# Shaping a nanobody against a bacterial DUF2007 protein

Our target is a bacterial protein containing a DUF2007 domain. The site we are looking at is mostly helical, with a little strand and several loop residues around it.

Here is the target: MRKGSRERWVLLYSAADAMEGNIVLNLLREAGVHAMPRPQGHIYVQWTSPVDILVPQEEMERAQQVLNEAKEAAEPKEGDNGHYGE

And here is our starting binder, a nanobody of 122 residues: QVQLVESGGGLVQAGGSLRLSCAASGRISENYYMGWFRQAPGKERDIVAAITRNGDYTYYADSVKGRFTISRDNAKNTVYLQMNSLKPEDTAVYYCNARRLFKSFGGGGESWGQGTQVTVSS

The predicted pose of the binder on its target:
């Protein structure tokens, strides 16, 4: 049970690299969710390192809903035989 | 498995333009995002630009913002990189990459092309 006045940043999603991380950050921020990246592992391999996406604990439910909607919109149509190329 | 074929590289004078193409073929069972990376001799491979399949999101490295434009043609399953105002420091092998969004790096989730050389002379 959460008290409404306390803020803590919690892990929402672990992106595989900086490119996916930036996509997720953009989606969250456009929906009004505060989000902040936290690099994992070696900082010298910026683009290839996994990136944690953190959100305020109070925004976690909305953040998860944003991700779920984005995941559904990004998936290919069902009923295809799994082929999208020429 | 997705196969990627880059084209459009070449030699160009500084200030010039090139348009790279990356055609994706093969079986694609899930949505992908596609991007361009580049690697100059002796340097690490760096991201240049990326675009989601539905076009909702584009990304550009700071070094190319305002000069490069990524775009896509879903009917041809092809991604383009329009490179304007080229500089000698843009010289590199440019690689096309495709990755599954939100399903992370499972086996078969990432593909790379063999690369196309871009050389910008002074």
């Amino acid at each position: 049970m959460r008290k409404g006045s306390r803020e803590r940043w919690v892990l929402l999603y672990s992106a595989a690299d900086a490119m996916e991380g930036n996509i997720v950050l953009n989606l969250l921020r456009e929906a009004g969710v505060h989000a902040m990246p936290r690099p994992q592992g070696h900082i010298y391999v910026q683009w290839t390192s996994p990136v944690d996406i953190l959100v305020p604990q109070e925004e976690m439910e909305r953040a998860q809903q944003v991700l779920n909607e984005a995941k559904e919109a990004a998936e290919p149509k069902e009923g295809d035989n799994g082929h999208y190329g020429e | 498995q997705v196969q990627l074929v880059e084209s459009g590289g070449g030699l160009v004078q500084a200030g010039g333009s090139l348009r790279l193409s990356c055609a994706a073929s093969g079986r694609i069972s899930e949505n992908y995002y596609m991007g361009w990376f580049r690697q100059a001799p002796g340097k690490e491979r760096d991201i240049v630009a990326a675009i989601t399949r539905n076009g909702d999101y584009t990304y550009y490295a700071d070094s190319v913002k305002g000069r490069f434009t990524i775009s896509r043609d879903n009917a041809k399953n092809t991604v383009y990189l329009q490179m304007n105002s080229l500089k000698p420091e843009d010289t590199a092998v440019y690689y096309c990459n495709a990755r599954r969004l939100f399903k992370s790096f499972g086996g078969g989730g990432e593909s790379w092309g063999q690369g196309t050389q871009v050389t910008v002379s002074s």

The structures and binding effects are all computed estimates, and would need experiments to confirm them. Numbering runs sequentially along each chain, without an antibody scheme. Each candidate is made from the best design so far, and its substitutions carry forward only if it takes the lead.

## 1. G26Q+Y33F+R99L

Going in, Y33 in CDR1 rests on target M19, R99 in CDR3 forms a salt bridge with target D17, and G26 has no regular partner. By the model's reckoning, this candidate is a weaker binder than the starting design.

Its pose is too uncertain to read. Leucine cannot pair with a charge, so the lost salt bridge is one plausible cause.

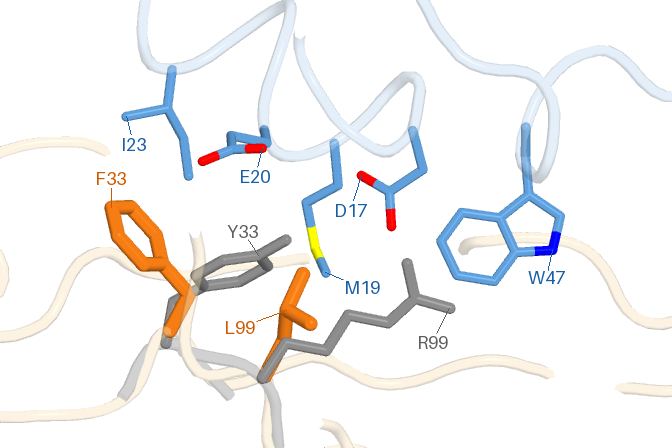
Y33F+R99L laid onto the earlier pose near target D17 and M19, with old side chains gray, new ones orange and target residues blue. These views use one predicted model apiece and draw its polar contacts as dashes; some don't hold up in repeat predictions, and the text doesn't count them.

## 2. I28V+F102Y+F105I

F102 in CDR3 sits among target Y13, V24, L67, A70 and K71, and makes a backbone hydrogen bond to target E20. I28 and F105 have no lasting contacts. With these substitutions, the binder is predicted to attach about as firmly as before, so we keep the starting design.

Tyrosine preserves the aromatic ring, which may be enough, though we have no reliable pose to check.

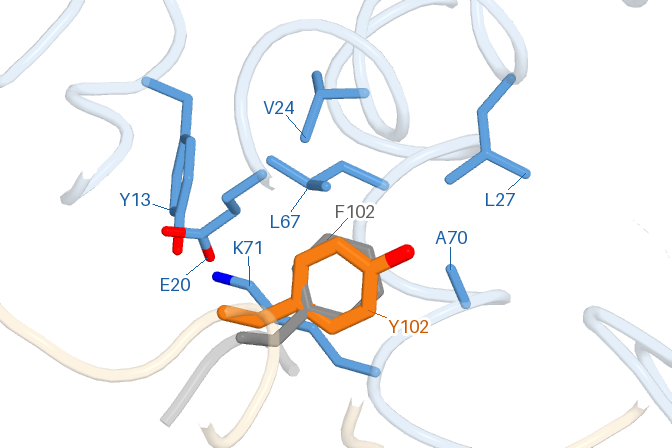
F102Y among target Y13, V24, L67, A70 and K71.

## 3. N31H+K103A+F105N

N31 in CDR1 lies against target A74 and hydrogen-bonds to its backbone, while K103 and F105 in CDR3 hold nothing steadily. In simulations of the complex, this candidate is predicted to bind more favorably, and it becomes the best design so far.

H31 covers both target A73 and A74, A103 grazes target E20, and N105 stays free. The ring may suit those small alanines, but we cannot separate the three substitutions.

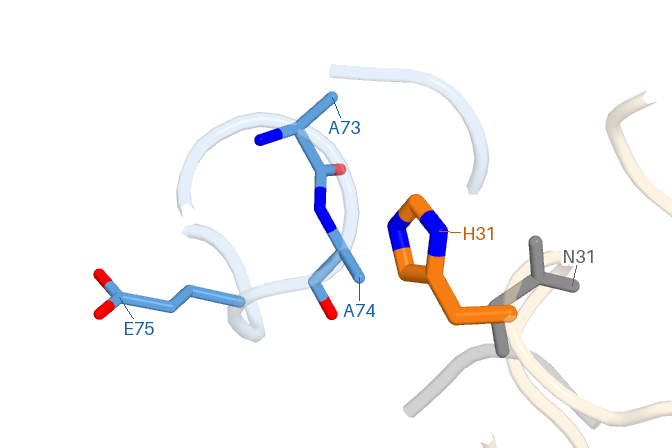
N31H beside target A73 and A74, with the old binder laid onto the new pose.

## 4. R53Y+Y57D+R99K

In CDR2, Y57 lies across target N22, I23 and N26, and R53 has no stable contact. R99 pairs with target D17. Predicted affinity improves, and we carry all three substitutions forward.

The pose shifts, leaving D57 just brushing target M19 and N22, K99 just reaching target D17, and Y53 unengaged. These lighter contacts do not explain the gain.

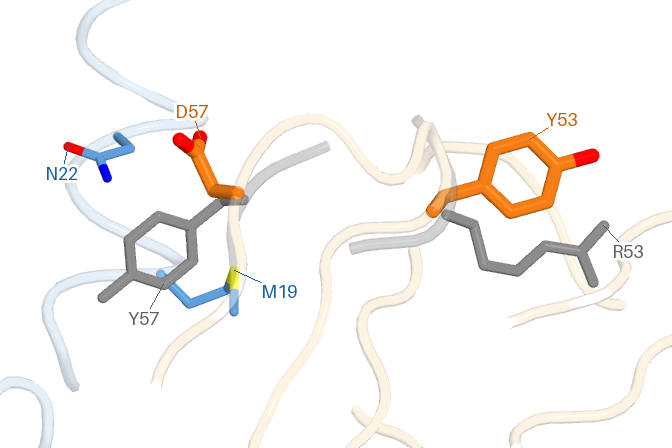
Y57D+R53Y with target M19 and N22, the old binder laid onto the new pose.

## 5. R27S+H31K+Y59N

H31 sits on target A73 and A74, Y59 in CDR2 leans on target W47, and R27 in CDR1 has no fixed partner. In the model, this candidate engages the target about as strongly as the best design so far, which stays in place.

K31 retains only target A74, N59 meets target M19 as well as W47, and S27 is free. A loss and a gain may be cancelling.

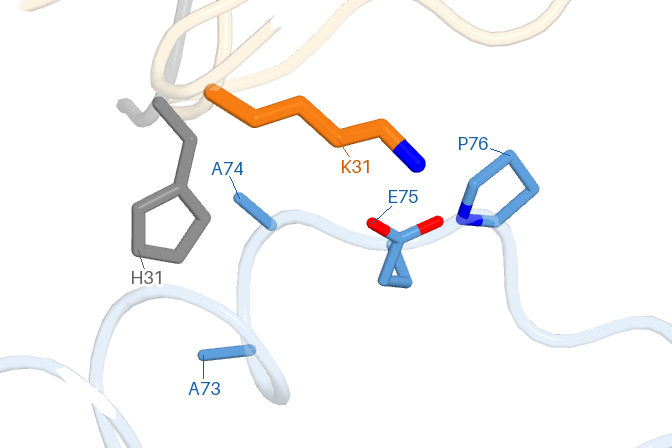
H31K near target A73, A74, E75 and P76.

## 6. R27N+D57G+Y59N+R100L

R100 in CDR3 rests on target A74 and hydrogen-bonds to its backbone. D57 skims target M19 and N22, Y59 contacts target W47, and R27 is unengaged. The model rates this candidate a weaker binder.

L100 loses hold of the target. N27 grazes target P76 and K77, G57 grazes target M19, and N59 again meets target M19 and W47. Since Y59N appears in candidate 5 without a net cost, suspicion falls more on the lost arginine, or on the flexible glycine at 57.

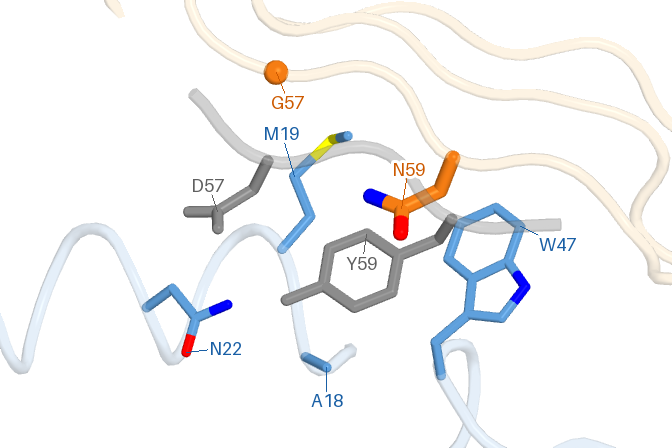
Y59N+D57G near target M19, N22 and W47.

## 7. H31D+Y59D+R100M

Here we replace H31, on target A73 and A74; Y59, on target W47; and R100, bonded to the backbone of target A74. Carrying these substitutions, the binder is expected to attach far less firmly.

No dependable pose emerges. Adding two acids and removing a positive charge could be costly at a site that already has several acidic residues.

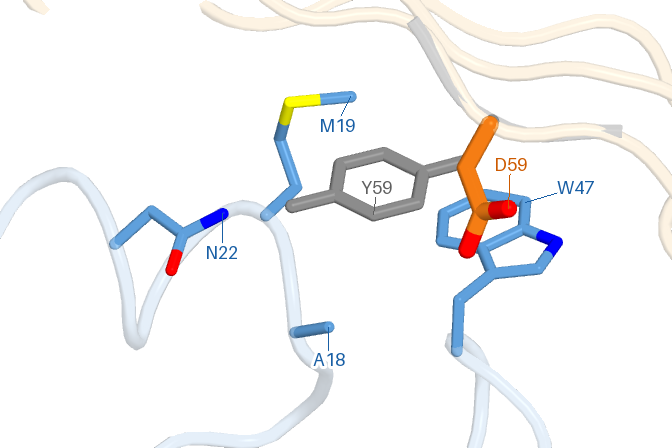
Y59D laid onto the earlier pose near target M19 and W47.

## 8. R27W+Y33K

By now Y33 hydrogen-bonds to target D17 and nestles against target D17, M19, E20 and I23. R27 still has no steady partner. In simulations, this candidate is predicted to bind less favorably than the best design so far.

The binder shifts, with K33 forming a salt bridge to target D17 and touching target W47, and W27 settling on target P76. Notice that a new salt bridge need not be a net gain: lysine probably cannot replace the ring's broad packing.

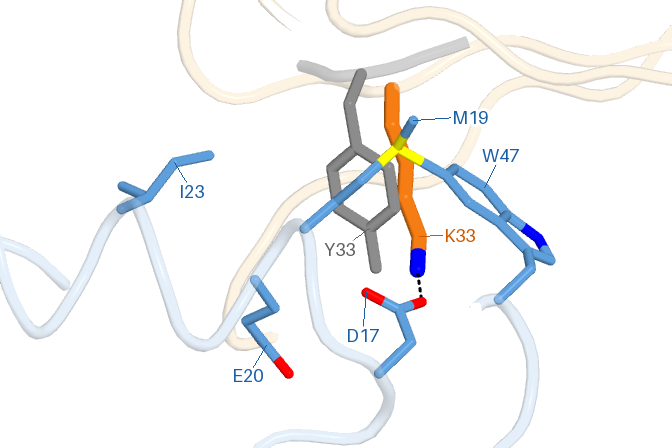
Y33K among target D17, M19, E20, I23 and W47.

## 9. F102D+S104I

F102 occupies the largely nonpolar patch around target V24, L67 and A70, while S104 only brushes target Y13. Computed affinity for the target falls sharply.

We cannot place this candidate with confidence. The likely trouble is that aspartate gives up the ring's packing and would have to shed water to sit among hydrophobic groups.

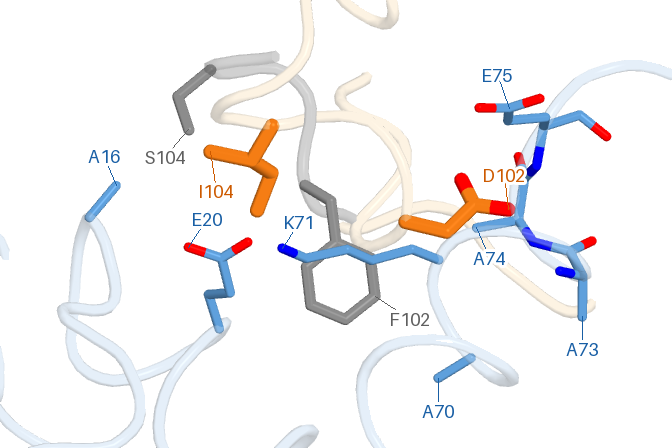
F102D+S104I laid onto the earlier pose near target E20, A70, K71 and A74.

## 10. R27T+Y33V+I51R+K99R

Y33 spans target D17, M19, E20 and I23. I51 lightly touches target M19, K99 lightly touches target D17, and R27 is free. The modelled candidate engages the target less strongly.

V33 keeps only target M19, and R99 lies on target A16. R51 still grazes target M19, T27 stays free, and the binder's D57 gains packing on target M19. Valine's short reach and missing hydroxyl offer the simplest explanation.

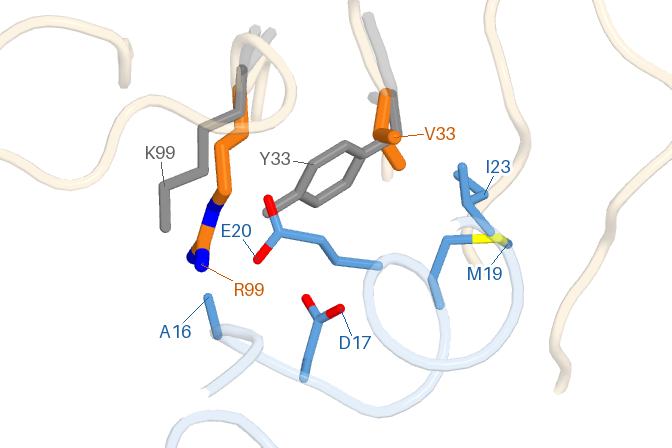
Y33V+K99R near target A16, D17 and M19.

## 11. R27N+Y33R+L101E+S104Y

L101 in CDR3 shares target E20 and I23 with Y33, which also holds target D17 and M19. S104 skims target Y13, and R27 has no regular contact. By the model's reckoning, this is a much weaker binder.

The pose is unresolved, so we can only infer a cause. Glutamate at 101 could repel target E20, just as the tyrosine's packing is taken away.

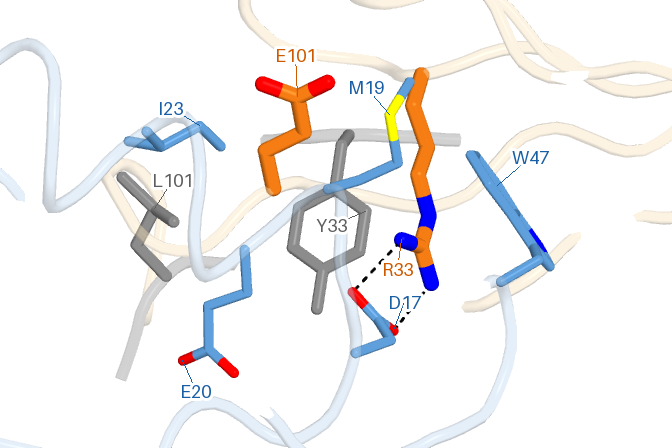
Y33R+L101E with target D17, M19, E20 and I23.

## 12. T52S+T58I

Back in CDR2, T52 touches target M19 and I23, and T58 makes no lasting contact. With this pair, the binder is predicted to attach more firmly, so both substitutions stay.

S52 keeps target I23, I58 just reaches target M19, and the binder's D57 now packs against that methionine. Removing a methyl group at 52 may let the loop settle better, although neither substitution is tested alone.

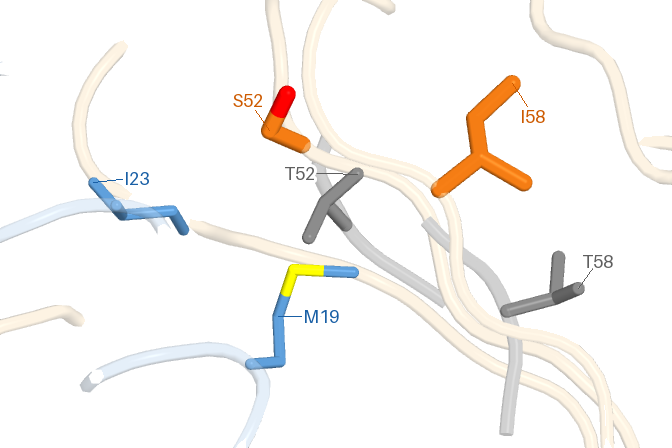
T52S+T58I beside target M19 and I23.

## 13. H31M+Y33N+Y59W+R100I

H31 now hydrogen-bonds to the backbone of target A73 while covering it and its neighbor A74. Y33 holds the patch around target D17, Y59 meets target W47, and R100 lies on target P76. From simulations of the complex, this candidate is expected to bind less favorably.

The pose moves. M31 keeps target A74 and N33 keeps target M19, while W59 and I100 merely graze target Q46 and E20, respectively. Y53 picks up target I23, but S52 loses it, and D57 loses target M19 and a hydrogen bond to target N26. The cost seems spread across the interface.

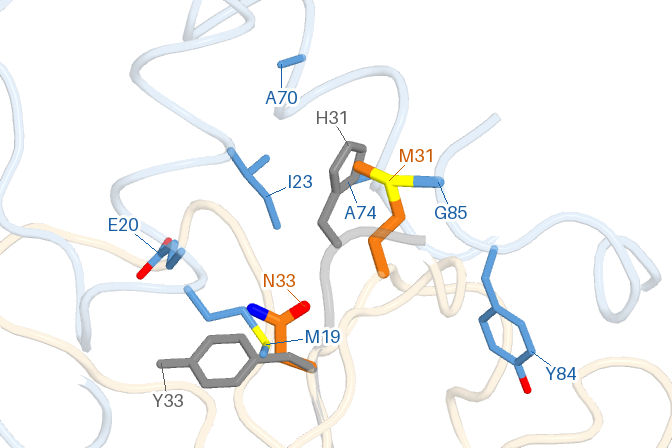
Y33N+H31M near target M19, I23 and A74, with the old binder laid onto the new pose.

## 14. H31F+N54S+S104G+G106S

H31 again starts on target A73 and A74, with its hydrogen bond. S104 brushes target Y13, and neither N54 nor G106 has a steady partner. Predicted affinity rises, making this the best design so far.

F31 covers the same alanines without the hydrogen bond, and the other new residues make no stable contact. The contacts leave the gain unexplained, though a ring seems acceptable at 31 even without that bond.

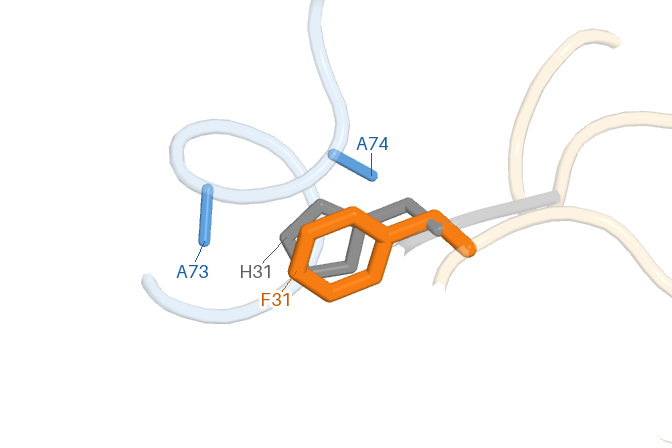
H31F against target A73 and A74.

## 15. Y33G+I58G+Y59H

Y33 bonds to target D17 and also contacts target M19, E20, I23 and W47. I58 grazes target M19, and Y59 skims target M19, V45 and W47. In the model, this candidate engages the target far less strongly.

Neither glycine holds the target, although H59 rests on target M19 and W47. As the binder shifts, F31 loses target A73, S52 loses target I23, and D57 loses its bond to target N26. This suggests that Y33 helps position the surrounding interface.

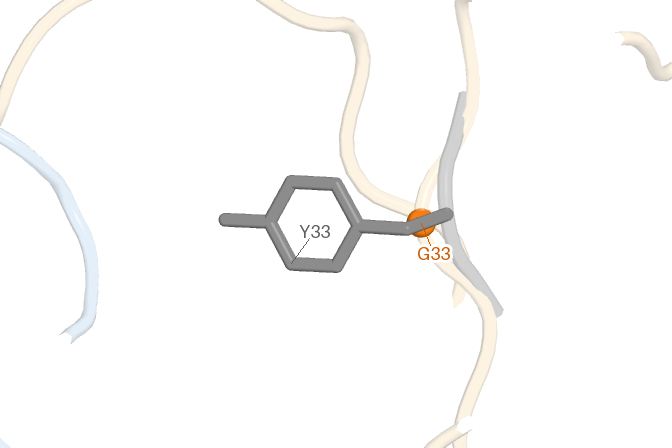
Y33G, with the old binder laid onto the new pose.

## 16. R100P+N105G+G107P

All three positions are in CDR3, where R100 lies against target P76, and N105 and G107 have no consistent contacts. The model judges this candidate a weaker binder.

None of the new residues holds the target. Losing the arginine's contact is a reasonable explanation, and the prolines may also alter the loop's shape.

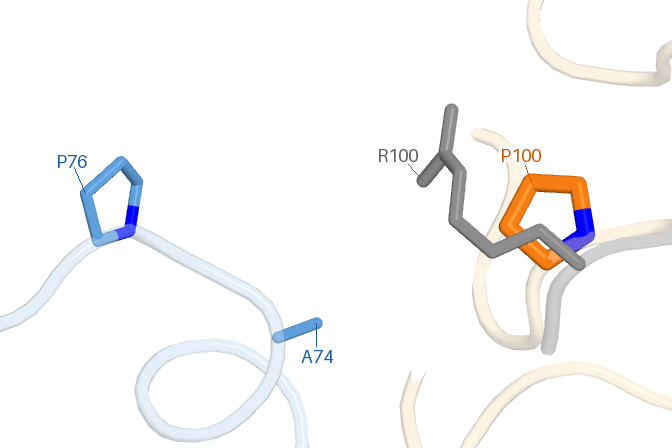
R100P near target A74 and P76.

## 17. F31H+D57F+G107P

F31 covers target A73 and A74, D57 touches target M19 and hydrogen-bonds to target N26, and G107 is unengaged. Carrying these substitutions, the binder is expected to attach more firmly, and we adopt all three.

H31 regains its bond to the backbone of target A73, and F57 spreads over target M19, N22, I23 and N26. Either could help. P107 has no steady contact, and its presence here suggests that it alone does not account for the loss in candidate 16.

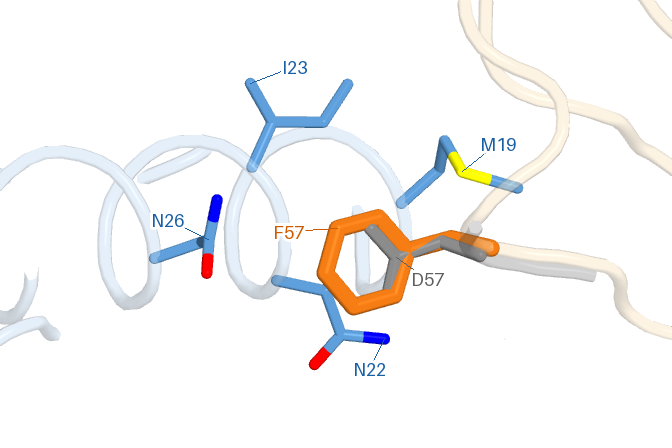
D57F beside target M19, N22, I23 and N26.

## 18. R100W+L101H

R100 rests on target P76, and L101 on target E20 and I23. In simulations, this candidate is predicted to bind far less favorably than the best design so far.

W100 moves to target A74 and E75, H101 keeps only target I23, and the binder's S52 loses that isoleucine. Rigid rings may fit poorly here and disturb the neighboring packing.

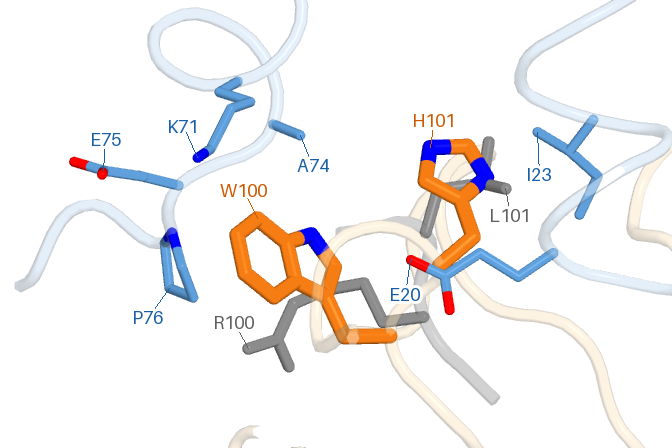
R100W+L101H near target E20, I23, A74, E75 and P76.

## What this target wants

The best design overall is candidate 17, which builds on candidates 3, 4, 12 and 14. It is predicted to bind far better than the start, and its interface is modelled with confidence. Its net substitutions are N31H+T52S+R53Y+N54S+Y57F+T58I+R99K+K103A+S104G+F105N+G106S+G107P.

Here is its sequence: QVQLVESGGGLVQAGGSLRLSCAASGRISEHYYMGWFRQAPGKERDIVAAISYSGDFIYYADSVKGRFTISRDNAKNTVYLQMNSLKPEDTAVYYCNAKRLFAGNSPGGESWGQGTQVTVSS

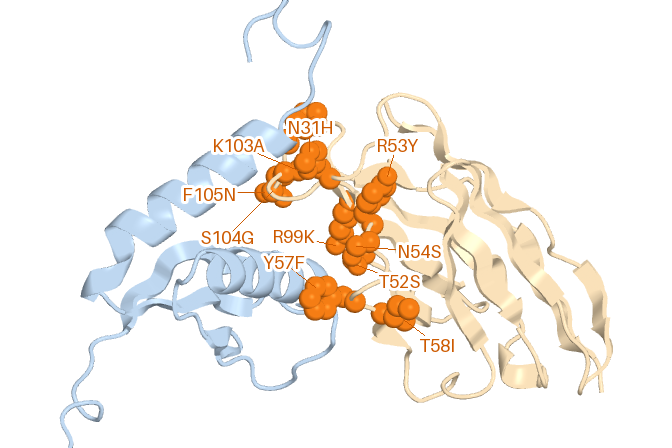
The final complex, with the target pale blue, the binder pale orange and side chains that differ from the start as orange spheres.

So what do the predictions favor? At the core, they favor three binder residues that are there from the start. Tyrosine at 33 offers a hydrogen bond to target D17 and a ring for target M19, E20 and I23. Leucine at 101 adds nonpolar packing on target E20 and I23, and an aromatic ring at 102 fills the patch around target Y13, V24, L67 and A70.

Around that core, they favor histidine at 31 against target A73 and A74, a small serine at 52 beside target I23, and phenylalanine at 57 along the same helix. Lysine at 99 forms a salt bridge with target D17 in the final model, and arginine at 100 lies on target P76. The binder's Y59 and framework I47 meet target W47, while its R27 hydrogen-bonds to the backbone of target K77.

As for what to avoid, every candidate that replaces Y33, R100 or L101 is predicted to bind worse, and those with an acid at 101 or 102 far worse. Because substitutions always come in groups, each position's role remains an inference. Taken together, the predictions favor preserving that aromatic and nonpolar core, keeping positive side chains at 99 and 100, and adjusting the fit around them.